Student: The target is Cytidyltransferase-like domain-containing protein, with this sequence: MSEEKLTVMVSGGFDPVHVGHIRMIREAAKFGDVIVIANSDDWLYRKKGFNFMDFKSRYEILDSIKGVIIVDSVNDADGTVCDAIRRHKPTYFANGGDRGKNNTPEADLCRELGVELLWGIGGDEKIESSSDLLTRKRDFESPPIRNDGKPSER

The starting minibinder is: MDFEKGKYSEEEMKQLRDWAQQAVDNLGKYKSLDKKHQRIYDAALRLLNDPTYETLMEFIDSID

Structure prediction before any mutation:
């Protein structure tokens, strides 16, 4: 019998790796073993005009975080991390940070591949795939978002 | 103001402010900045000048 362990992919620039990233990864670890996908130095340079840390430094820090089983690069020339989603096929893809939109190329690919999207990991929002992983309160709490729209996978 | 509403200690805040200073130093070398880089630069300056939870989160959002 397979002892398959659930996996959760998180992605981002992680530049610089800061405590908010560590806390987000620990939340992700509640869903399974964490696969961290770190964007390229070139992607970061295009985004910010400079890098705080190069990929090697980000890798070393991320790889040391409890719950992380893989830290990997990604071909992000198209501005997405779809390359990593295809290669790793995680159980969950965490779309944290300020990109919580459900119509991204990554979200479309996840739906195609049967990878479940998670929203709100690392933020103040309720995590969509479970009804209340975080005991938090907000005056203007946004509703959970999962594939927002609708239904379905067809 | 209470930064501990979030999750950041004094040491973590110091590190984040050091990174904000790095952003100002690196981006301030340029004659002009595009919109994304200007947002980072401005958020870094606001954090350095007025360290609150709001300015901290604006800076983190700008660089993430």
């Amino acid at each position: 019998m397979s002892e398959e362990k659930l996996t959760v992919m998180v992605s981002g620039g992680f530049d610089p790796v800061h405590v908010g990233h560590i806390r987000m990864i620990r939340e992700a670890a509640k869903f399974g073993d964490v696969i961290v996908i770190a964007n390229s130095d070139d992607w970061l340079y295009r985004k910010k005009g400079f890098n705080f840390m190069d990929f090697k430094s980000r890798y070393e820090i991320l790889d040391s975080i409890k719950g992380v089983i893989i830290v990997d690069s990604v071909n992000d020339a198209d501005g997405t991390v779809c390359d990593a989603i295809r290669r790793h096929k995680p159980t969950y893809f965490a779309n944290g940070g300020d990109r919580g939109k459900n119509n991204t190329p990554e979200a479309d690919l996840c739906r195609e591949l049967g990878v479940e999207l998670l929203w709100g990991i690392g933020g103040d929002e309720k995590i969509e795939s479970s009804s209340d992983l975080l005991t938090r309160k907000r005056d203007f709490e946004s509703p959970p978002i999962r594939n927002d729209g609708k239904p379905s996978e067809r | 103001m209470d930064f501990e509403k979030g999750k950041y200690s004094e040491e973590e805040m110091k590190q984040l402010r050091d990174w904000a200073q790095q952003a100002v130093d690196n981006l301030g070398k340029y004659k002009s900045l595009d919109k994304k880089h200007q947002r980072i630069y401005d958020a870094a300056l606001r954090l350095l000048n007025d360290p609150t939870y709001e300015t901290l989160m604006e800076f983190i959002d700008s660089i993430d």

Tutor: All the structures and outcomes here are computed predictions, not laboratory measurements.

Student: What happens with H37Q and F59K in the binder?

Tutor: This mutant scores below the start. Binder H37, in helix 2, hydrogen-bonds to the backbone of target K47 and G49, while binder F59, in helix 3, grazes target F52. The mutant has no reliable predicted placement, so its contacts are unknown and neither substitution can be singled out.

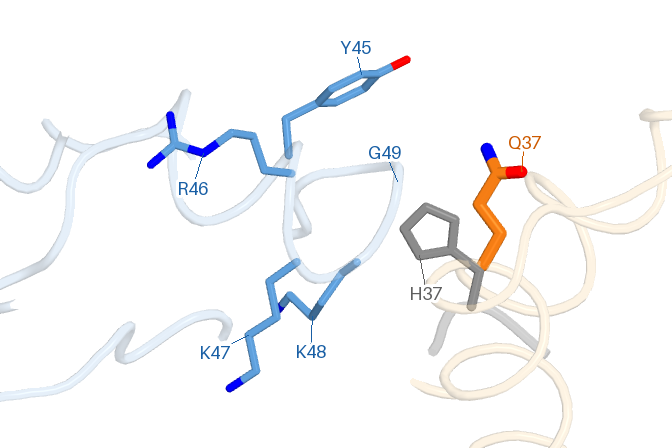
H37Q overlaid on the earlier pose near target K47, K48 and G49, with the old side chain gray, the new one orange and target residues blue. These views use one predicted model apiece and draw its polar contacts as dashes; a bond that most other predictions lack is treated as absent in the text.

Student: How does E12D do?

Tutor: It scores below the start. Binder E12, in helix 1, only brushes target V19 and R23. Aspartate keeps the charge with less reach, but the mutant's position is too uncertain for contacts to explain the drop.

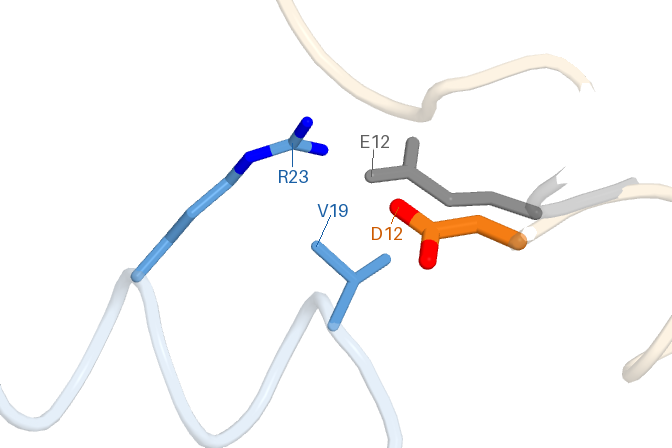
E12D overlaid on the earlier pose, with target V19 and R23.

Student: And D64L?

Tutor: That scores below the start too. D64, the binder's last residue, hydrogen-bonds to target H18 and H21, and through its backbone to target K47. A leucine side chain cannot form hydrogen bonds, which may be the cost, though no dependable pose confirms it.

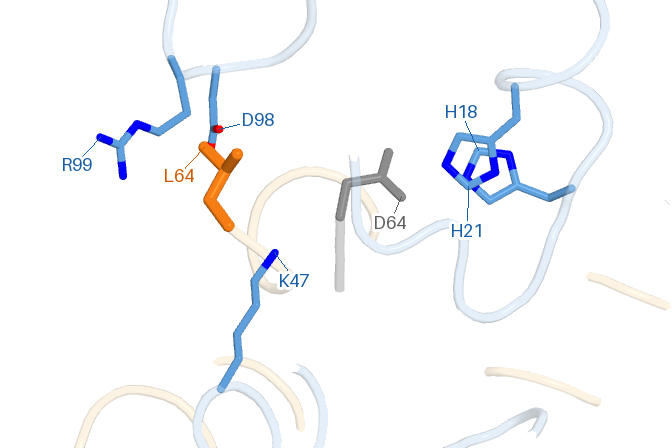
D64L overlaid on the earlier pose, with target H18, H21 and K47.

Student: What about N26I?

Tutor: The mutant scores below the start, which remains the best design so far. Binder N26, in helix 1, rests against target F50. Isoleucine might seem a natural partner for that ring, but its placement is unresolved and the loss unexplained.

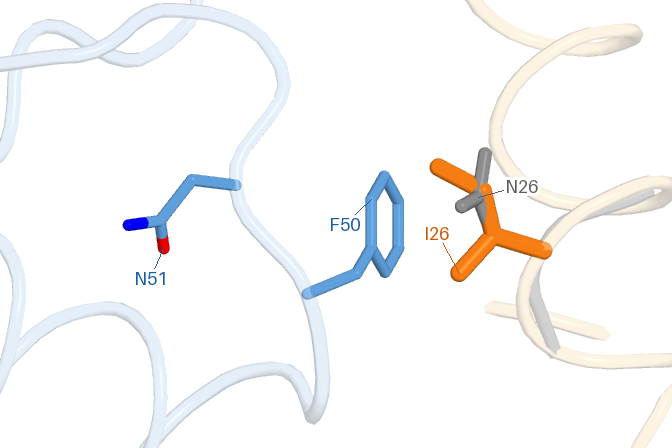
N26I overlaid on the earlier pose, with target F50 and N51.

Student: What if E12D and H37Q come together?

Tutor: The pair scores far above the start and becomes the best design so far. Binder D12 now packs against target V19 and forms a salt bridge with target R23. Binder Q37 keeps contact with target K48 without the histidine's hydrogen bonds, and binder I63 leaves target P16. The salt bridge plausibly helps, but E12D alone does harm, so the gain seems to depend on the combination.

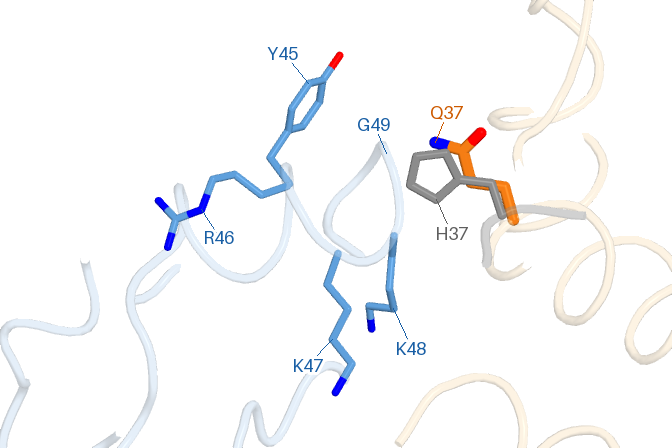
H37Q beside target K47, K48 and G49.

Student: On that design, what do L27V and K36E do?

Tutor: They score far below it. Binder L27, in helix 1, lies against target F50, and binder K36, in helix 2, touches the like-charged target K47. Glutamate could relieve that repulsion, while valine could fall short of the ring, but without a trustworthy pose or separate mutants, their effects stay entangled.

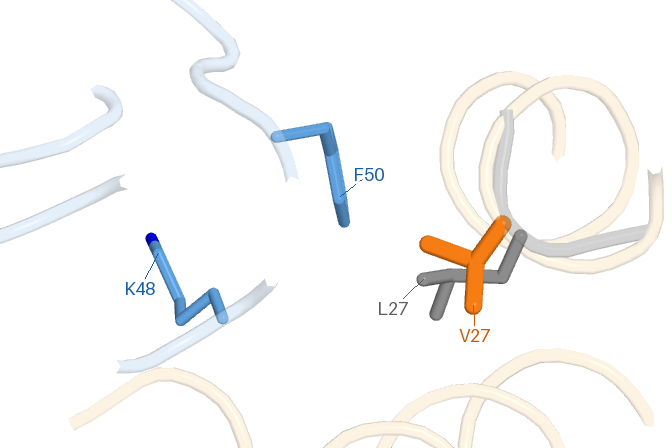
L27V overlaid on the earlier pose, with target K48 and F50.

Student: How about K14R with D64N?

Tutor: This mutant scores far below the best design so far. Binder K14, in helix 1, has no consistent target contact, and binder D64 here hydrogen-bonds to target H18. Asparagine removes a negative charge, but the mutant cannot be placed with confidence, and either substitution could be responsible.

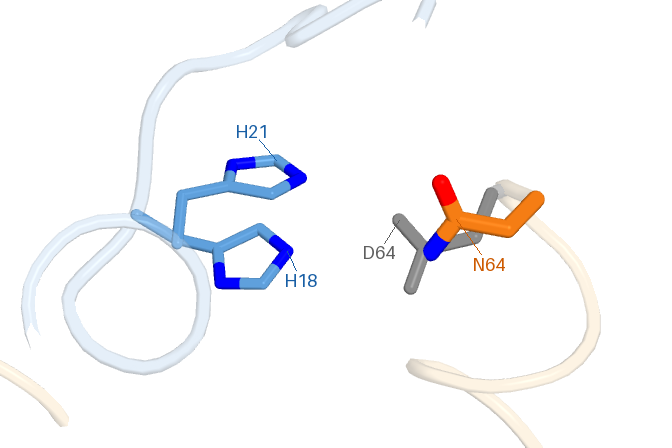
D64N overlaid on the earlier pose, with target H18 and H21.

Student: What does Q22V give?

Tutor: It scores above the best design so far and is carried forward. Both side chains meet target F52 from helix 1, and compact, nonpolar valine may suit the ring better. The binder also moves: its L16 reaches target H18, and its K36 gains contact with target K48 and a hydrogen bond to the backbone of target R46. Meanwhile binder W19, A23 and Y30 lose contacts with target H18, F50 and G49, respectively, so the benefit may not be purely local.

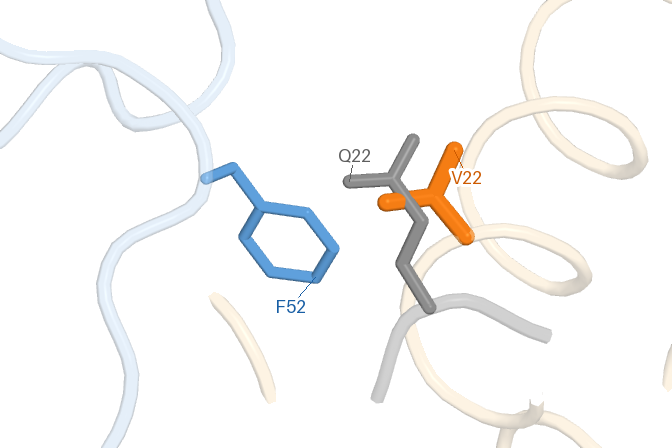
Q22V beside target F52.

Student: And A23V, next door?

Tutor: That scores far below the best design so far. Binder A23 sits against target F52; valine touches both target F50 and F52, and the binder shifts. The extra bulk may disturb a close fit, even while it adds a contact.

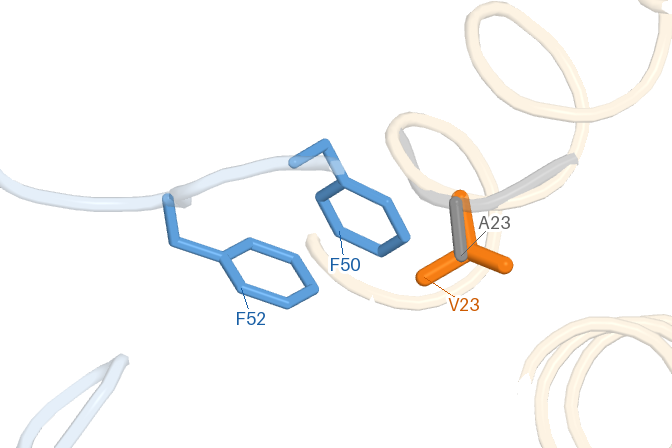
A23V with target F50 and F52, the old binder overlaid on the new pose.

Student: What about K5Y with A23L?

Tutor: Together they score far below the best design so far. Binder K5, in a loop, has no stable target partner, whereas binder A23 meets target F52. No reliable pose emerges. Crowding by leucine would agree with the valine result, though K5Y may contribute.

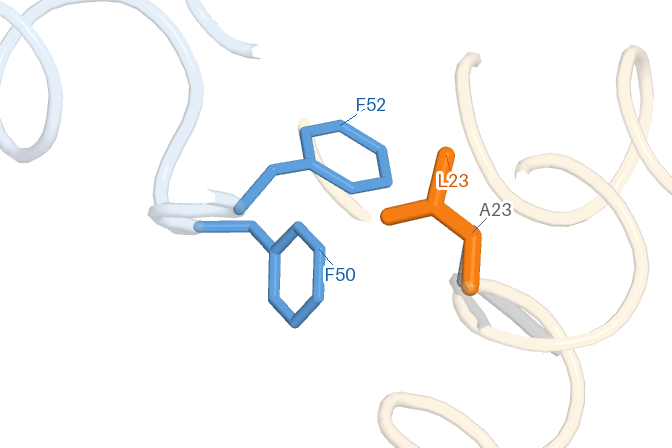
A23L overlaid on the earlier pose, with target F50 and F52.

Student: How does K36I fare?

Tutor: It scores above the best design so far and takes its place. Isoleucine keeps the contact with target K47, giving up lysine's contact with target K48 and its bond to the backbone of target R46. As the binder resettles, its Y30 touches target G49 and bonds to that backbone, while its Q37 moves from target G49 to K48. Removing a positive charge beside two target lysines, while keeping nonpolar packing, probably helps.

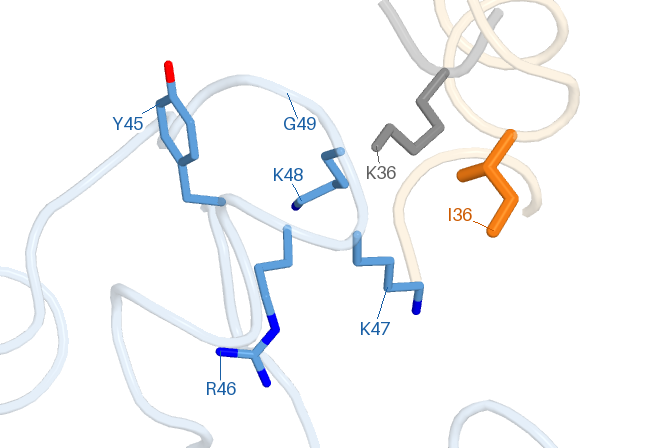
K36I beside target R46, K47 and K48.

Student: And Y30Q?

Tutor: The mutant scores about level with the best design so far and is not kept. At this binder loop position, glutamine preserves the hydrogen bond to the backbone of target G49 but loses tyrosine's packing there, suggesting that the ring is dispensable.

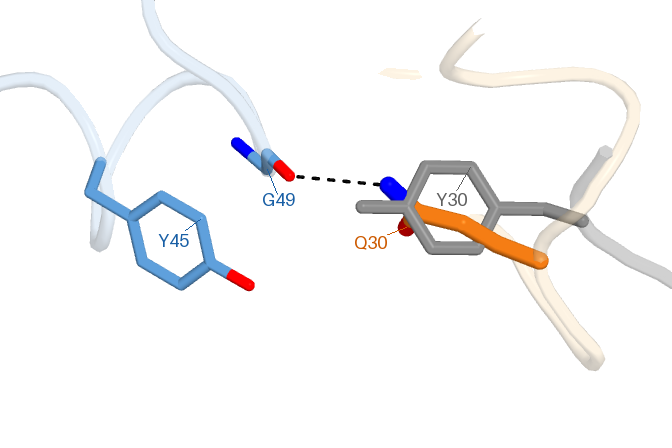
Y30Q beside target Y45 and G49.

Student: What happens with L27F?

Tutor: It scores far below the best design so far. Phenylalanine, like leucine, contacts target F50, but the pose changes: binder V22 gains contact with target F50, and binder Y30 stops packing against target G49. The larger, stiffer ring may push the binder into a poorer fit.

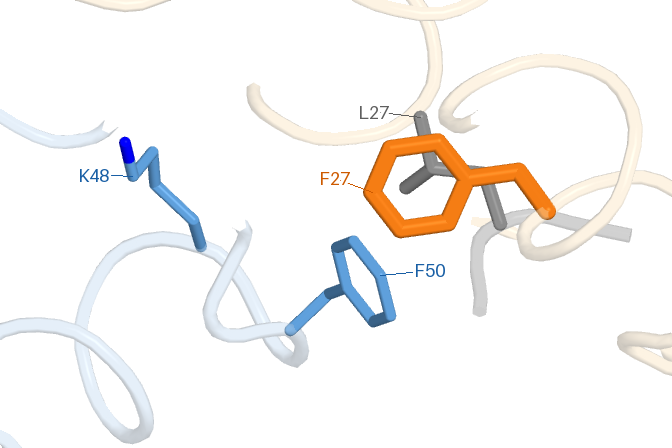
L27F beside target K48 and F50.

Student: What does M1W do?

Tutor: It scores about the same as the best design so far, so M1 stays. The pose moves, but neither residue at the binder's N-terminus engages the target consistently.

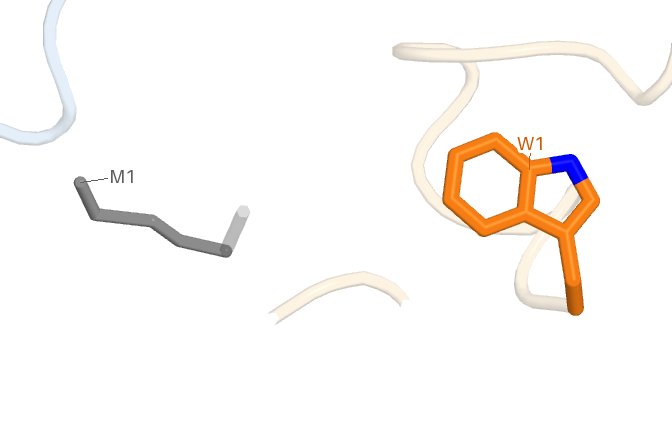
M1W, the old binder overlaid on the new pose, with no target residue close enough to draw.

Student: And K5I?

Tutor: This mutant roughly ties with the best design so far and is set aside. Despite a shift in pose, neither lysine nor isoleucine in this binder loop makes a lasting target contact.

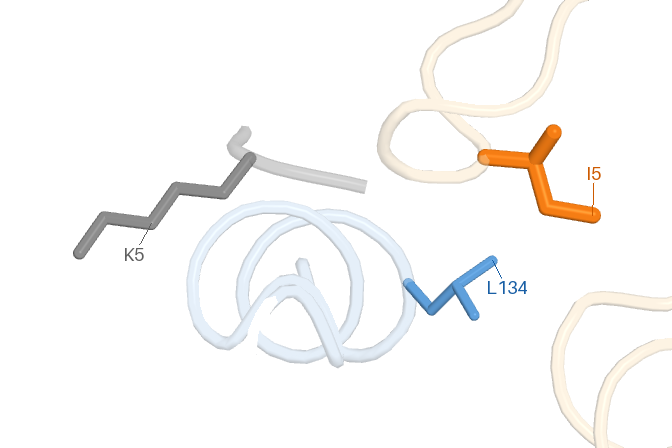
K5I with target L134, the old binder overlaid on the new pose.

Student: How about K5R with G6R?

Tutor: The pair scores on a par with the best design so far, and neither is kept. These binder loop positions lack steady target contacts before and after, so the added positive charge apparently finds no partner.

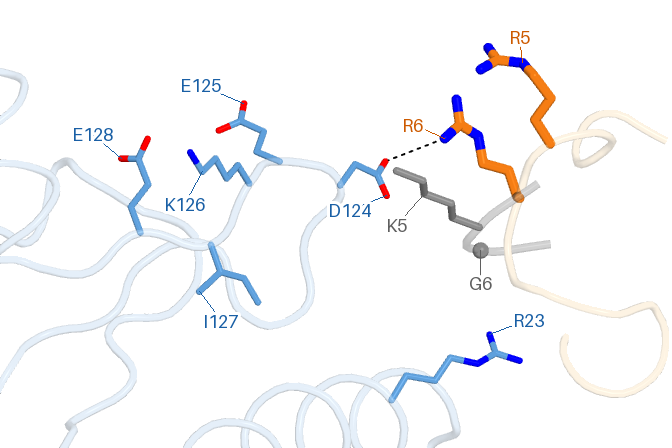
K5R and G6R with target R23 and the stretch from D124 to E128.

Student: What about Y53F?

Tutor: It scores about level with the best design so far, which stands. Binder residue 53, in helix 3, makes no regular contact with the target, with or without its hydroxyl.

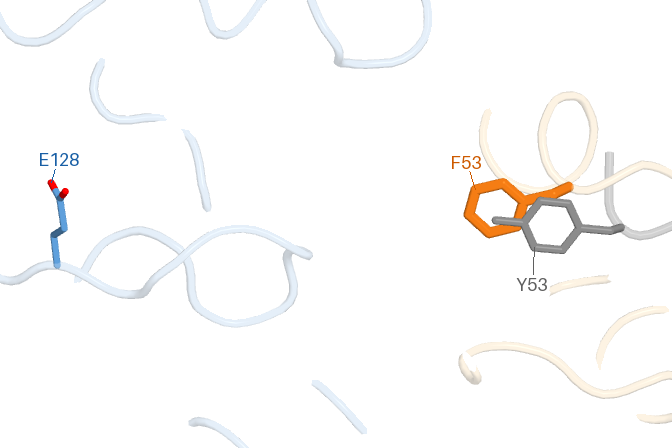
Y53F with target E128.

Student: What do V22W and Y30I give together?

Tutor: That mutant scores far below the best design so far. Binder W22 keeps contact with target F52, adds target F50 and hydrogen-bonds to the backbone of target N51. Binder I30 only skims target G49, losing tyrosine's hydrogen bond. In the altered pose, binder I40 and F59 reach target F50 and F52, respectively, but binder D12 loses its salt bridge to target R23 and binder L16 leaves target H18. Those losses may outweigh the gains, though neither substitution is tested alone.

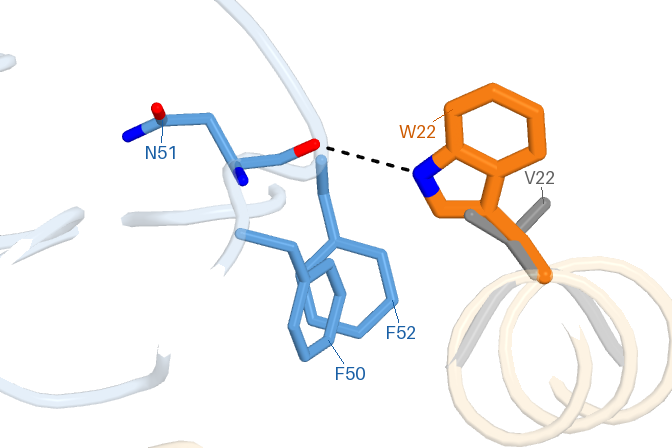
V22W with target F50, N51 and F52, the old binder overlaid on the new pose.

Student: And D64N by itself?

Tutor: It scores about the same as the best design so far, so D64 stays. The hydrogen bonds to target H18 and H21 give way to one from the backbone of binder N64 to target K47. The charge seems unnecessary here. That does not pin the earlier loss on K14R, because the surrounding design has changed.

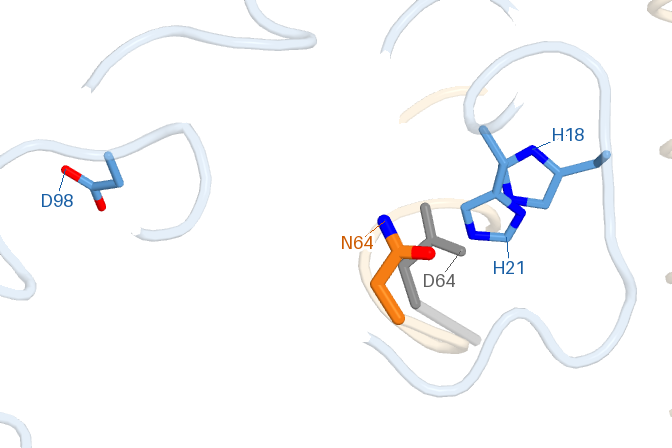
D64N with target H18, H21 and D98.

Student: Which design is best overall?

Tutor: The one carrying E12D, Q22V, K36I and H37Q scores far above the start and has a confidently predicted interface. Its sequence is: MDFEKGKYSEEDMKQLRDWAQVAVDNLGKYKSLDKIQQRIYDAALRLLNDPTYETLMEFIDSID

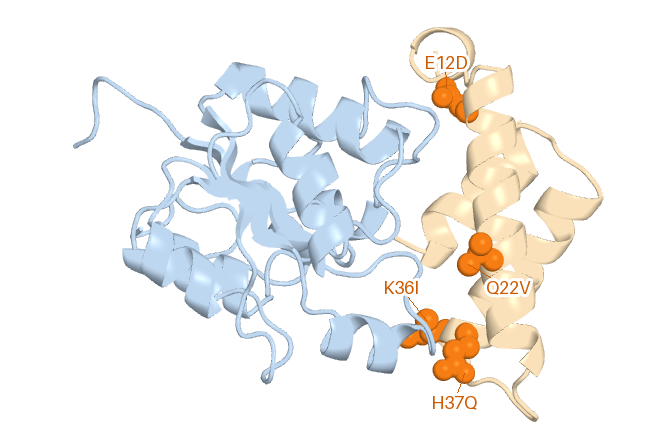
The whole final complex, with the target pale blue, the binder pale orange and side chains that differ from the start as orange spheres.

Student: So what does this target want from a binder?

Tutor: The predictions favor a closely fitted, largely nonpolar surface against target F50 and F52, supplied by binder W19, V22, A23, N26, L27 and I63. Size appears to matter: they prefer valine at binder position 22, little alanine at 23 and leucine at 27. Being more hydrophobic is not enough, since asparagine beats isoleucine at 26.

Along target K47, K48 and G49, they favor uncharged binder residues: I36, Q37 and I40 against the lysines, and a hydrogen-bonding side chain at 30, either tyrosine or glutamine. Binder D12 pairs with target R23, but is favored only in the company of Q37. Binder Y8 and L16 cover target V19 and H18, and binder position 64 accepts polar aspartate or asparagine in the final design.

The predictions argue against extra bulk at binder positions 23 and 27, a positive charge at 36 and leucine at 64. Substitutions confined to binder positions 1, 5, 6 and 53, which lack steady target contacts, make little predicted difference.